Q: The target is a FliG C-terminal domain-containing protein from Paracoccaceae.

Target sequence: MSAQDESFADGVRKAIFTFAHIHERLNPRDVPKVLREVPQNDLVTALAAALPVPDSDEGRSAEFLLANMSQRMAATLRDEVETRGKVKMKDAESAMAAVVASLRDLVDAGEISLVTDDDEE

Starting nanobody sequence: EVQLQASGGGLVQPGGSLRLSCAASGIISSDYVMSWYRQAPGKQREVVATILFSDITDYQDSVEGRFTISRDMAKNTVYLQMNSLKPEDTAVYFCNAEDYFPNGREYWGQGTQVTVSS

Structure prediction before any mutation:
């Protein structure tokens, strides 16, 4: 395997990170850092789409985020999710992408590191 | 040292308006969940309004549509604009800052009295 092939594989692995991966790949202690940077309306929309499906990886990621923030913030976000109601799939996808984009910006800036198979040692 | 300096309370007639201010020092208010609470005599302290990072606000049902929480990042100050005041709004109002962490730090300002006389 050439160094170029290894670099490409690393690039693909980093690019394959979605909202569904958050509960397994984001360190719980870094959740507040992500929440400070994410557009909060996108966060609410993503949660509104994910919380109704708790058995999905998206639902697990939504509950993971809410479990790793202050009680006042979690309560406020749950109230806003209830007010938002059902969201359209297009809006959910856009919002989830925006949350992931904020998270990737933090990774790229070196502010957080995502959990990978290599990091689990 | 963290301080939250609340001000702007006073005596107003029903239907009147007041604007409360919470000037923060020792923290950057945009790094915190900022809330206004109130406590009427003989009652438990209750949350009135909360502002998250930027655009998300949440209100107690009894004040929604009448009160507006906002933040001025340049002045590191959180406001509560209170319109259409009712005697039921009479209370001591408190500014609160809570960080984003579970079991994180919480700071309280001194109360400012709001009295709505009939």
């Amino acid at each position: 395997m050439s160094a170029q092939d290894e670099s490409f594989a690393d690039g693909v692995r980093k690019a394959i990170f979605t909202f569904a991966h958050i509960h397994e790949r984001l360190n719980p202690r870094d959740v507040p850092k992500v929440l400070r940077e994410v557009p909060q309306n996108d966060l609410v929309t993503a949660l509104a789409a994910a919380l109704p499906v708790p058995d999905s990886d998206e639902g697990r990621s939504a509950e993971f985020l809410l479990a790793n923030m202050s009680q006042r913030m979690a309560a406020t976000l749950r109230d806003e999710v209830e007010t938002r109601g059902k969201v359209k799939m297009k809006d959910a996808e856009s919002a989830m992408a925006a949350v992931v984009a904020s998270l990737r910006d933090l990774v790229d800036a070196g502010e957080i590191s995502l959990v990978t198979d290599d990091d689990e040692e | 040292e963290v301080q939250l300096q609340a001000s702007g309370g006073g005596l107003v007639q029903p239907g009147g308006s007041l604007r409360l201010s919470c000037a923060a020092s020792g923290i950057i208010s945009s790094d915190y969940v900022m809330s206004w609470y109130r406590q009427a005599p003989g009652k438990q302290r209750e949350v009135v309004a909360t502002i998250l990072f930027s655009d998300i606000t949440d209100y107690q049902d009894s004040v929604e549509g009448r009160f507006t929480i906002s933040r001025d990042m340049a002045k590191n100050t959180v406001y509560l604009q209170m319109n259409s005041l009712k005697p039921e709004d009479t209370a001591v109002y408190f500014c609160n800052a809570e960080d984003y962490f579970p079991n994180g730090r919480e700071y309280w300002g001194q109360g400012t009295q709001v009295t709505v006389s009939s």

All structures and outcomes here come from computation, not measurement.

Rate L52->H, in the binder's CDR2, as positive, negative, or null for affinity.

A: Strongly negative, by prediction. The leucine rests against Q40, M73, T76 and L77 on the target's helices. With histidine, the model finds no reliable way to place the binder. A polar ring probably suits this largely nonpolar patch poorly.

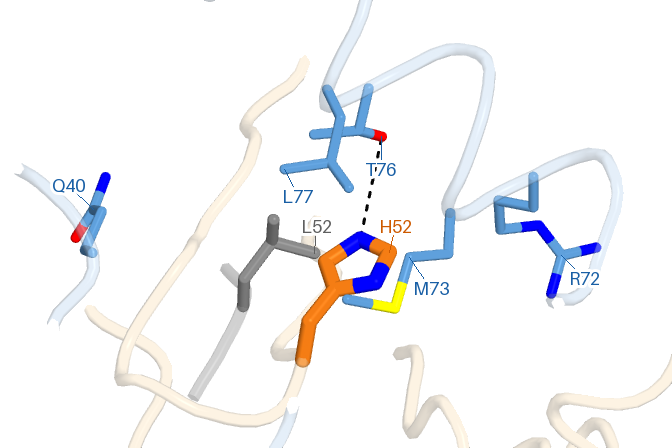
L52->H near target Q40, M73, T76 and L77, with the old side chain gray, the new one orange and target residues blue. Here and below, any dashes link polar atoms that lie close in one sampled model; some don't hold up in repeat predictions, and the text doesn't count them.

Q: How would you characterise the impact of L52->Y on the bound state?

A: The modelled bound state is greatly destabilised, and its geometry becomes uncertain. Tyrosine offers plenty of nonpolar surface, but its long, rigid ring may not fit where leucine meets target M73 and L77.

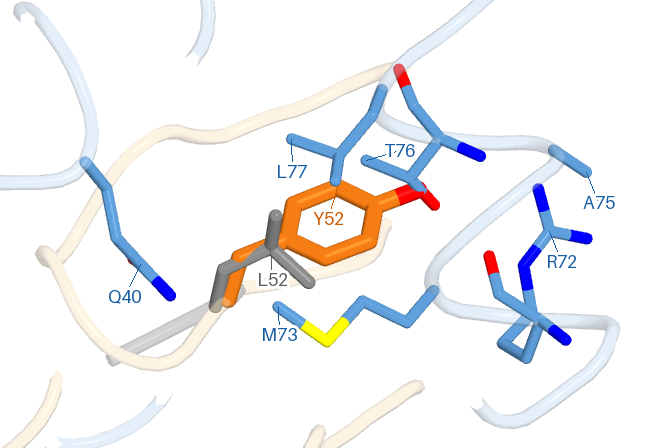
L52->Y overlaid on the earlier pose, near target Q40, M73, T76 and L77.

Q: In the computational model, does L52->S tighten or loosen the complex?

A: It loosens it severely, leaving no dependable arrangement. Serine is unlikely to be too bulky, so the probable cost is the loss of leucine's hydrophobic packing.

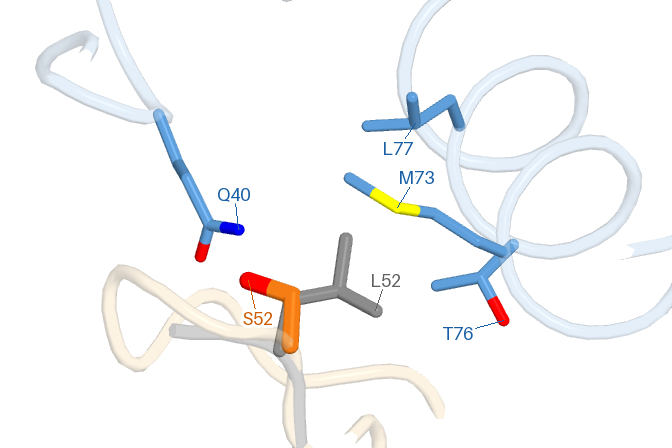
L52->S overlaid on the earlier pose, beside target Q40, M73, T76 and L77.

Q: Consider F53->N/I56->L/E98->H. Does it raise, lower, or preserve binding?

A: It lowers predicted binding sharply. In the template, still the starting design, CDR2 hydrogen-bonds to target Q40 through the F53 backbone and touches target Q40 and E80 through I56. In CDR3, E98 lies against target S70. The mutant cannot be placed with confidence, and no single swap can be blamed.

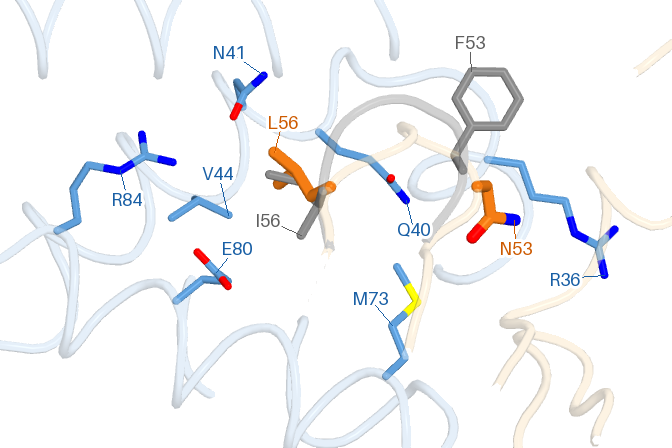
F53->N/I56->L overlaid on the earlier pose, near target R36, Q40 and E80.

Q: What happens to binding in the L52->R/T57->Q/D58->W mutant?

A: It is predicted to fall steeply, with no trustworthy complex to inspect. In the template's CDR2, T57 only grazes target E80, while D58 touches target T76 near the acidic D79 and E80. Putting a charge in leucine's nonpolar site is a plausible cause, though the three swaps are not separated.

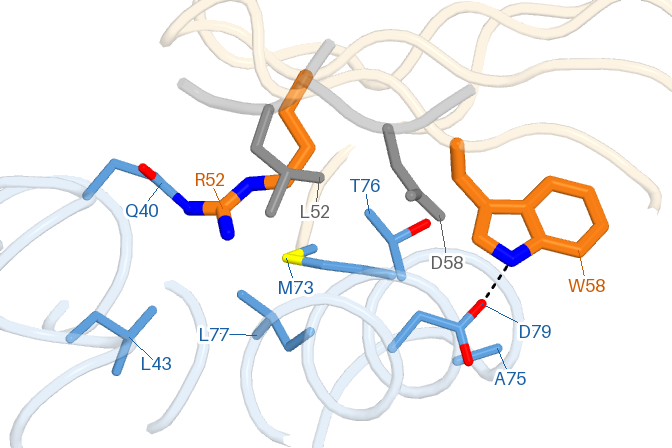
L52->R/D58->W with target M73, T76, L77 and D79.

Q: Rate L52->A as positive, negative, or null for affinity.

A: Negative in the prediction, though less so than serine. Of leucine's target partners, alanine keeps only M73, and binder T50 also loses target T76. A small nonpolar group seems enough to keep the binder in place, but too short to fill the site.

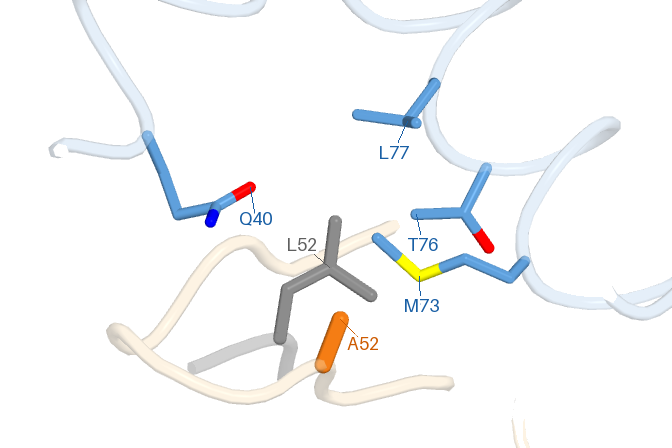
L52->A with target Q40, M73, T76 and L77.

Q: How would you characterise the impact of F53->L/S54->R/F101->G on the bound state?

A: The computed bound state is stabilised, and this mutant becomes the template. In CDR2, position 53 trades its backbone hydrogen bond to target Q40 for packing against target R36. R54 keeps serine's backbone bond to Q40, packs against that residue and adds a hydrogen bond to the R36 backbone. In CDR3, position 101 gives up target P32 and gains a backbone-to-backbone bond with target S70, perhaps through glycine's flexibility. The credit belongs to the swaps jointly.

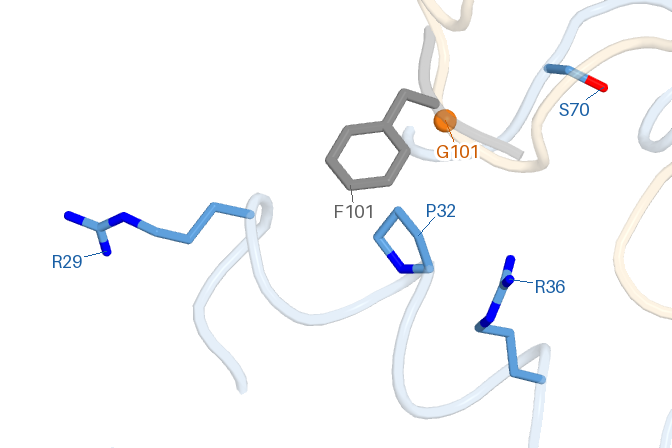
F101->G with target R29, P32, R36 and S70.

Q: In the model, does S35->D tighten or loosen the complex?

A: It loosens it greatly. This CDR1 serine hardly reaches target R72, whereas aspartate forms a salt bridge with it. However, binder V33 loses its packing with R72, and binder L52 loses target M73. The new charge pair apparently cannot repay the disturbed packing.

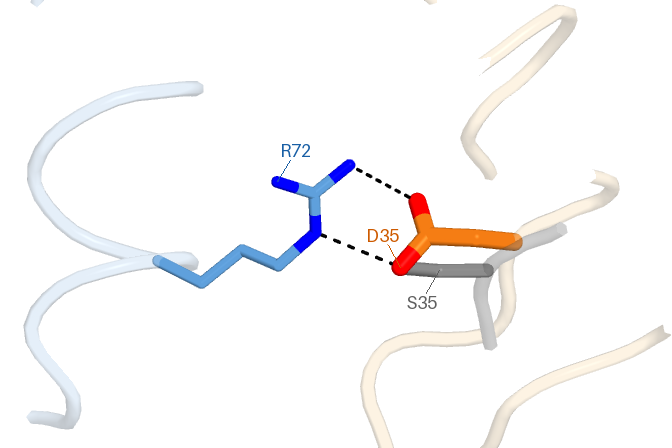
S35->D with target R72.

Q: Consider V33->N. Does it raise, lower, or preserve binding?

A: It lowers computed binding. The CDR1 valine lies against target R72 and M73, and asparagine retains only M73. Binder E98 gains a hydrogen bond to target S70, but binder T50 loses target T76. A polar amide is probably a poorer partner for methionine and for arginine's hydrocarbon stem.

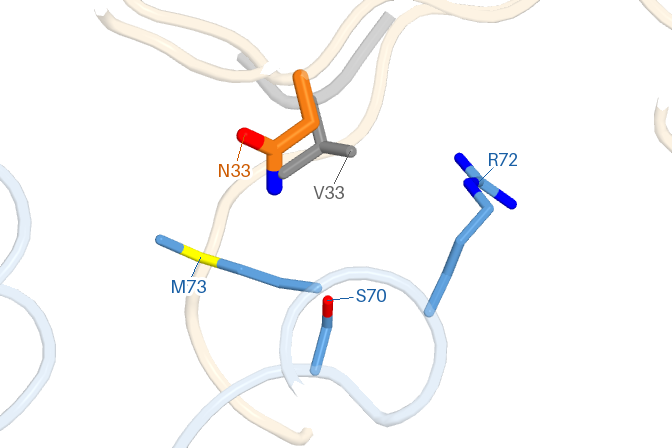
V33->N with target S70, R72 and M73.

Q: What happens to binding in the D31->W/V33->I/E98->Y mutant?

A: It is expected to drop a long way, and the binder's placement becomes unreliable. In the template, D31 of CDR1 forms a salt bridge with target R36, V33 meets target R72 and M73, and E98 meets target S70. All three side chains grow and two lose their charge, so crowding or the missing bridge could be responsible.

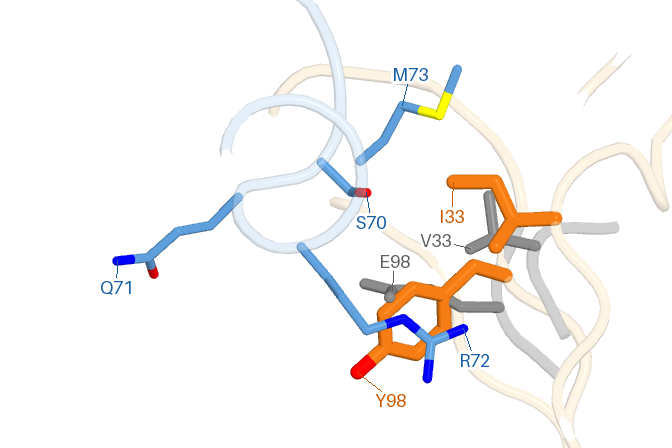
V33->I/E98->Y with target S70, Q71, R72 and M73.

Q: Rate D31->Y alone as positive, negative, or null for affinity.

A: Strongly negative, the model suggests, with no convincing docked arrangement. Tyrosine cannot replace the salt bridge to target R36, which points to a preference for a small acid here, although lost charge and added bulk cannot be told apart.

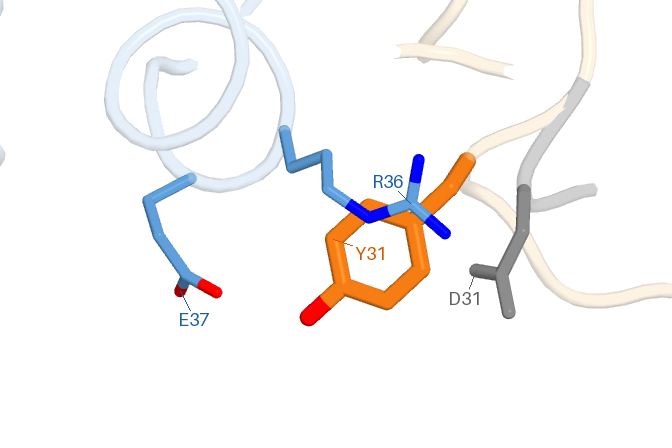
D31->Y overlaid on the earlier pose, near target R36 and E37.

Q: How would you characterise the impact of D58->Y on the bound state?

A: The predicted bound state is about as stable as before, so the template stays. Both side chains touch target T76 and D79. Tyrosine removes the like-charge pairing with D79, while binder L53 loses target R36. Either these effects offset each other or neither matters much.

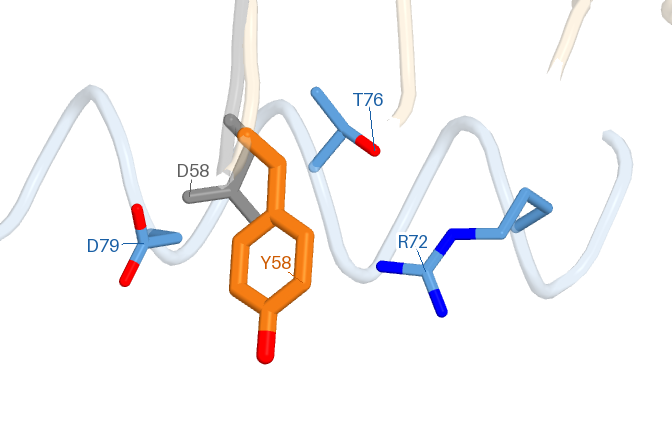
D58->Y with target R72, T76 and D79.

Q: In the model, does G101->Y tighten or loosen the complex?

A: Neither to any clear degree, and the template keeps glycine. Tyrosine touches target P32, as the original phenylalanine does, but gives up the backbone bond to target S70. Binder L53 also comes away from target R36. This position seems able to serve through either ring packing or a backbone bond.

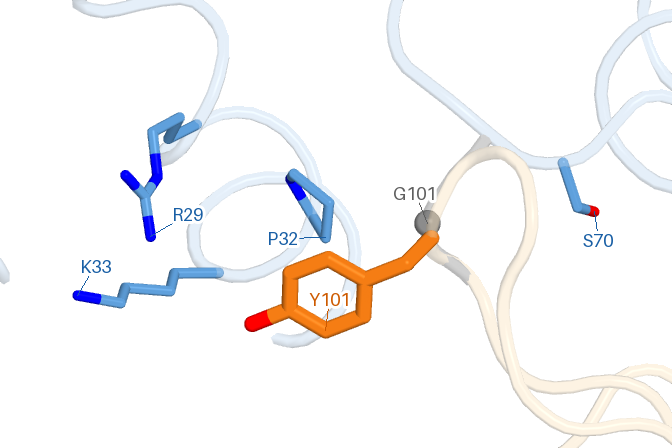
G101->Y with target R29, P32, K33 and S70.

Q: Consider R54->D. Does it raise, lower, or preserve binding?

A: It raises predicted binding and is carried into the template. Arginine's hydrogen bonds to target R36 and Q40 give way to one from aspartate to the Q40 backbone, and packing with Q40 persists. Binder L53 moves from R36 to Q40, binder D58 gains a salt bridge with target R72, and binder T50 loses target T76. A short acid may sit more comfortably than another positive charge near R36, though the wider rearrangement could matter as much.

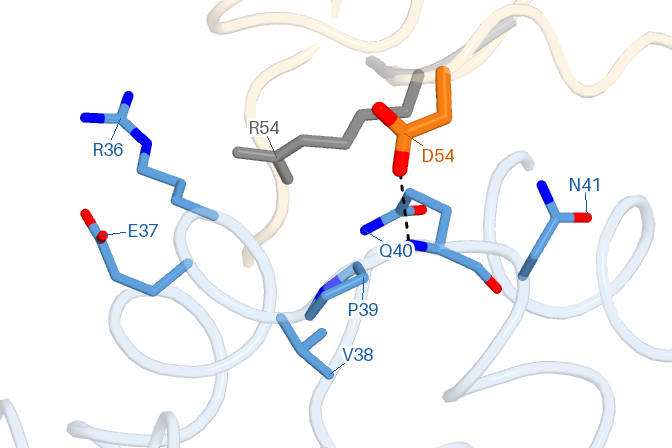
R54->D with target R36, P39, Q40 and N41.

Q: What happens to binding in the L52->I mutant?

A: It goes up in the prediction, making this the new template. Isoleucine touches the same target residues as leucine, M73, T76 and L77, so those contacts alone do not explain the gain. Binder L53 now reaches M73, and the backbones of binder D31 and D54 bond to target R36 and Q40, respectively. In exchange, D54 loses its bond to the Q40 backbone, and binder T50 and D58 lose their polar links to target R72. Branching closer to the backbone may reseat the loop while preserving hydrophobic volume.

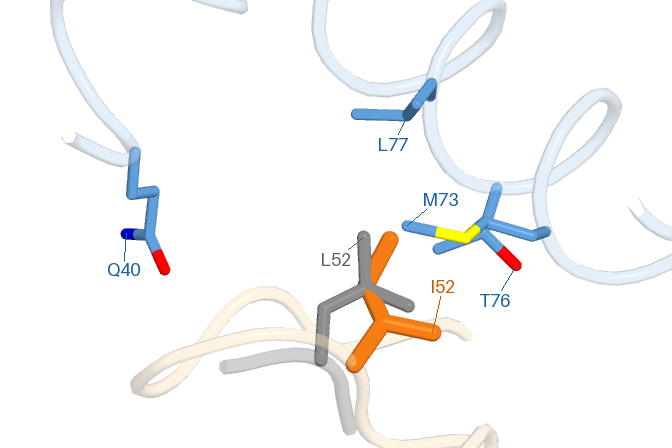
L52->I with target Q40, M73, T76 and L77.

Q: Rate I52->K/L53->Q/Y100->F as positive, negative, or null for affinity.

A: Heavily negative as computed, with no credible placement. Two nonpolar binder residues beside target M73 turn charged or polar. Y100 of CDR3, which lies against target P32, L35, R36 and M73 and shares a backbone bond with target S70, loses its hydroxyl. Earlier swaps at 52 make lysine a suspect, but the hydroxyl's own worth remains unknown.

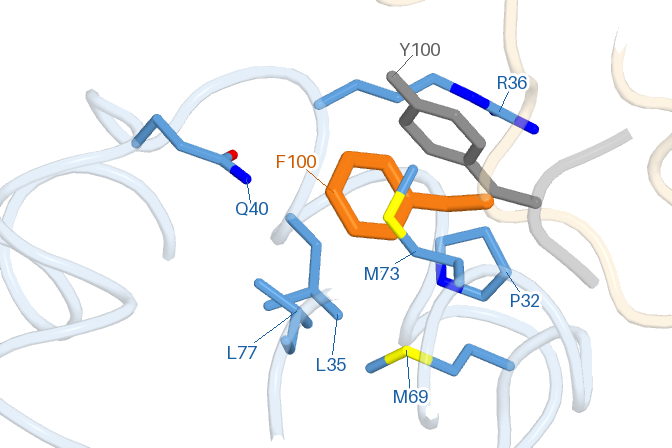
Y100->F with target P32, L35, R36 and M73.

Q: How would you characterise the impact of I52->T/E98->D/P102->S on the bound state?

A: The modelled bound state is badly destabilised, and its contacts are too uncertain to read. Threonine keeps isoleucine's branching but is smaller and more polar. In CDR3, aspartate shortens the side chain facing target S70, and serine replaces a proline resting on target N68 and M69. Any of these could contribute.

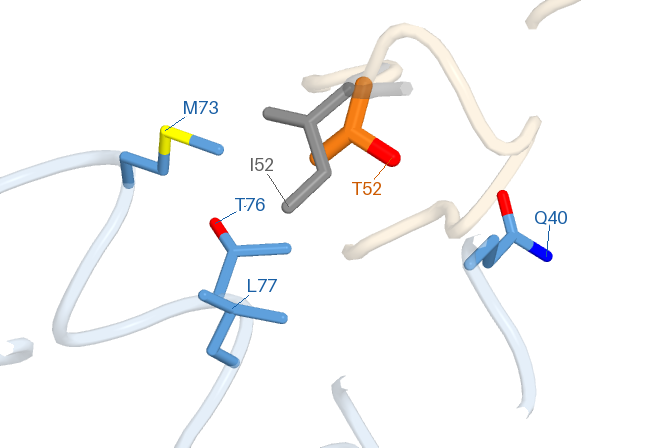
I52->T overlaid on the earlier pose, near target Q40, M73, T76 and L77.

Q: In the model, does D54->Y/D58->L/E98->D tighten or loosen the complex?

A: It loosens it drastically, and no reliable structure emerges. Leucine removes the binder's negative charge near target D79, but any relief is outweighed. A bulky ring where D54 meets target Q40 may be the problem, as may the shorter reach toward target S70.

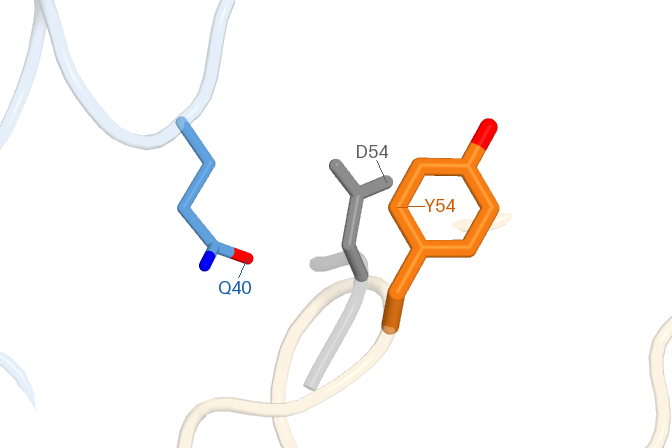
D54->Y overlaid on the earlier pose, beside target Q40.

Q: Consider P102->A. Does it raise, lower, or preserve binding?

A: It roughly preserves predicted binding, and the template keeps proline. Alanine holds on to target N68 but loses M69, while binder D58 gains contact with target D79. The proline ring therefore looks dispensable.

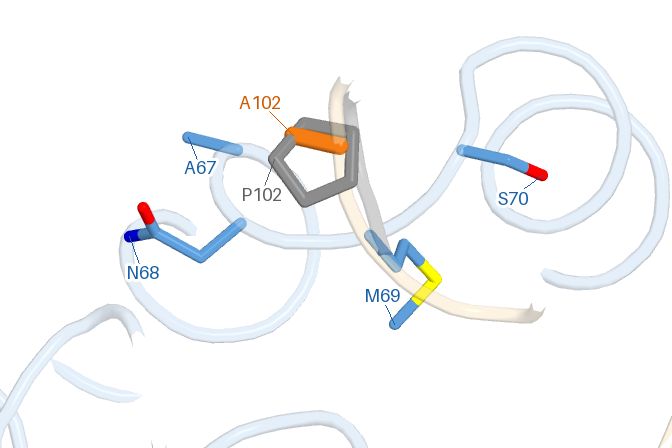
P102->A with target A67, N68, M69 and S70.

Q: Which design comes out best overall?

A: The one carrying L52->I/F53->L/S54->D/F101->G relative to the start. It is predicted to bind far better than the starting nanobody, and its interface is modelled with confidence.

Final sequence: EVQLQASGGGLVQPGGSLRLSCAASGIISSDYVMSWYRQAPGKQREVVATIILDDITDYQDSVEGRFTISRDMAKNTVYLQMNSLKPEDTAVYFCNAEDYGPNGREYWGQGTQVTVSS

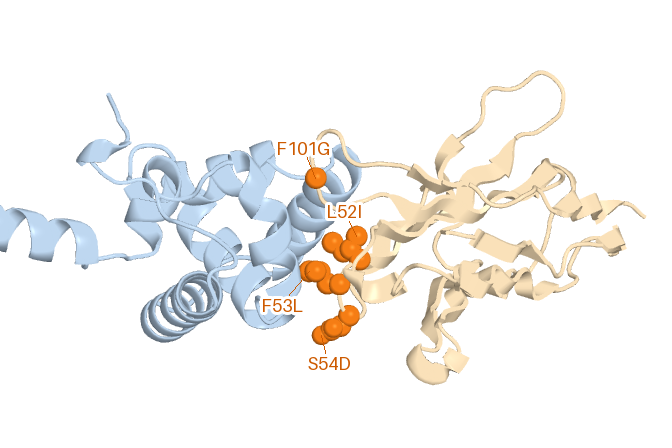
The whole final complex, with the target pale blue, the binder pale orange and side chains that differ from the start as orange spheres.

Q: What does this target want from a binder?

A: The predictions most clearly favor a medium-sized, branched hydrocarbon at binder position 52, against target M73, T76 and L77. Isoleucine leads leucine, alanine falls short, and histidine, tyrosine and serine fare far worse. Binder V33, L53 and Y100 complete the nonpolar packing around M73.

Around that core, they favor small acids: binder D31 beside target R36, and D54 beside target Q40. In the final model, binder D99 adds a salt bridge to R36 and D55 hydrogen-bonds to Q40. The backbones of binder Y100 and G101 hold target S70, while binder V33, Y37, V47 and T50 surround target R72.

Tyrosine at binder position 58 or 101 and alanine at 102 are tolerated without clear gain. The predictions argue against a polar, small or aromatic residue at 52, an amide at 33, a ring at 31, and an acid at 35, whose new salt bridge comes with a loss of existing packing.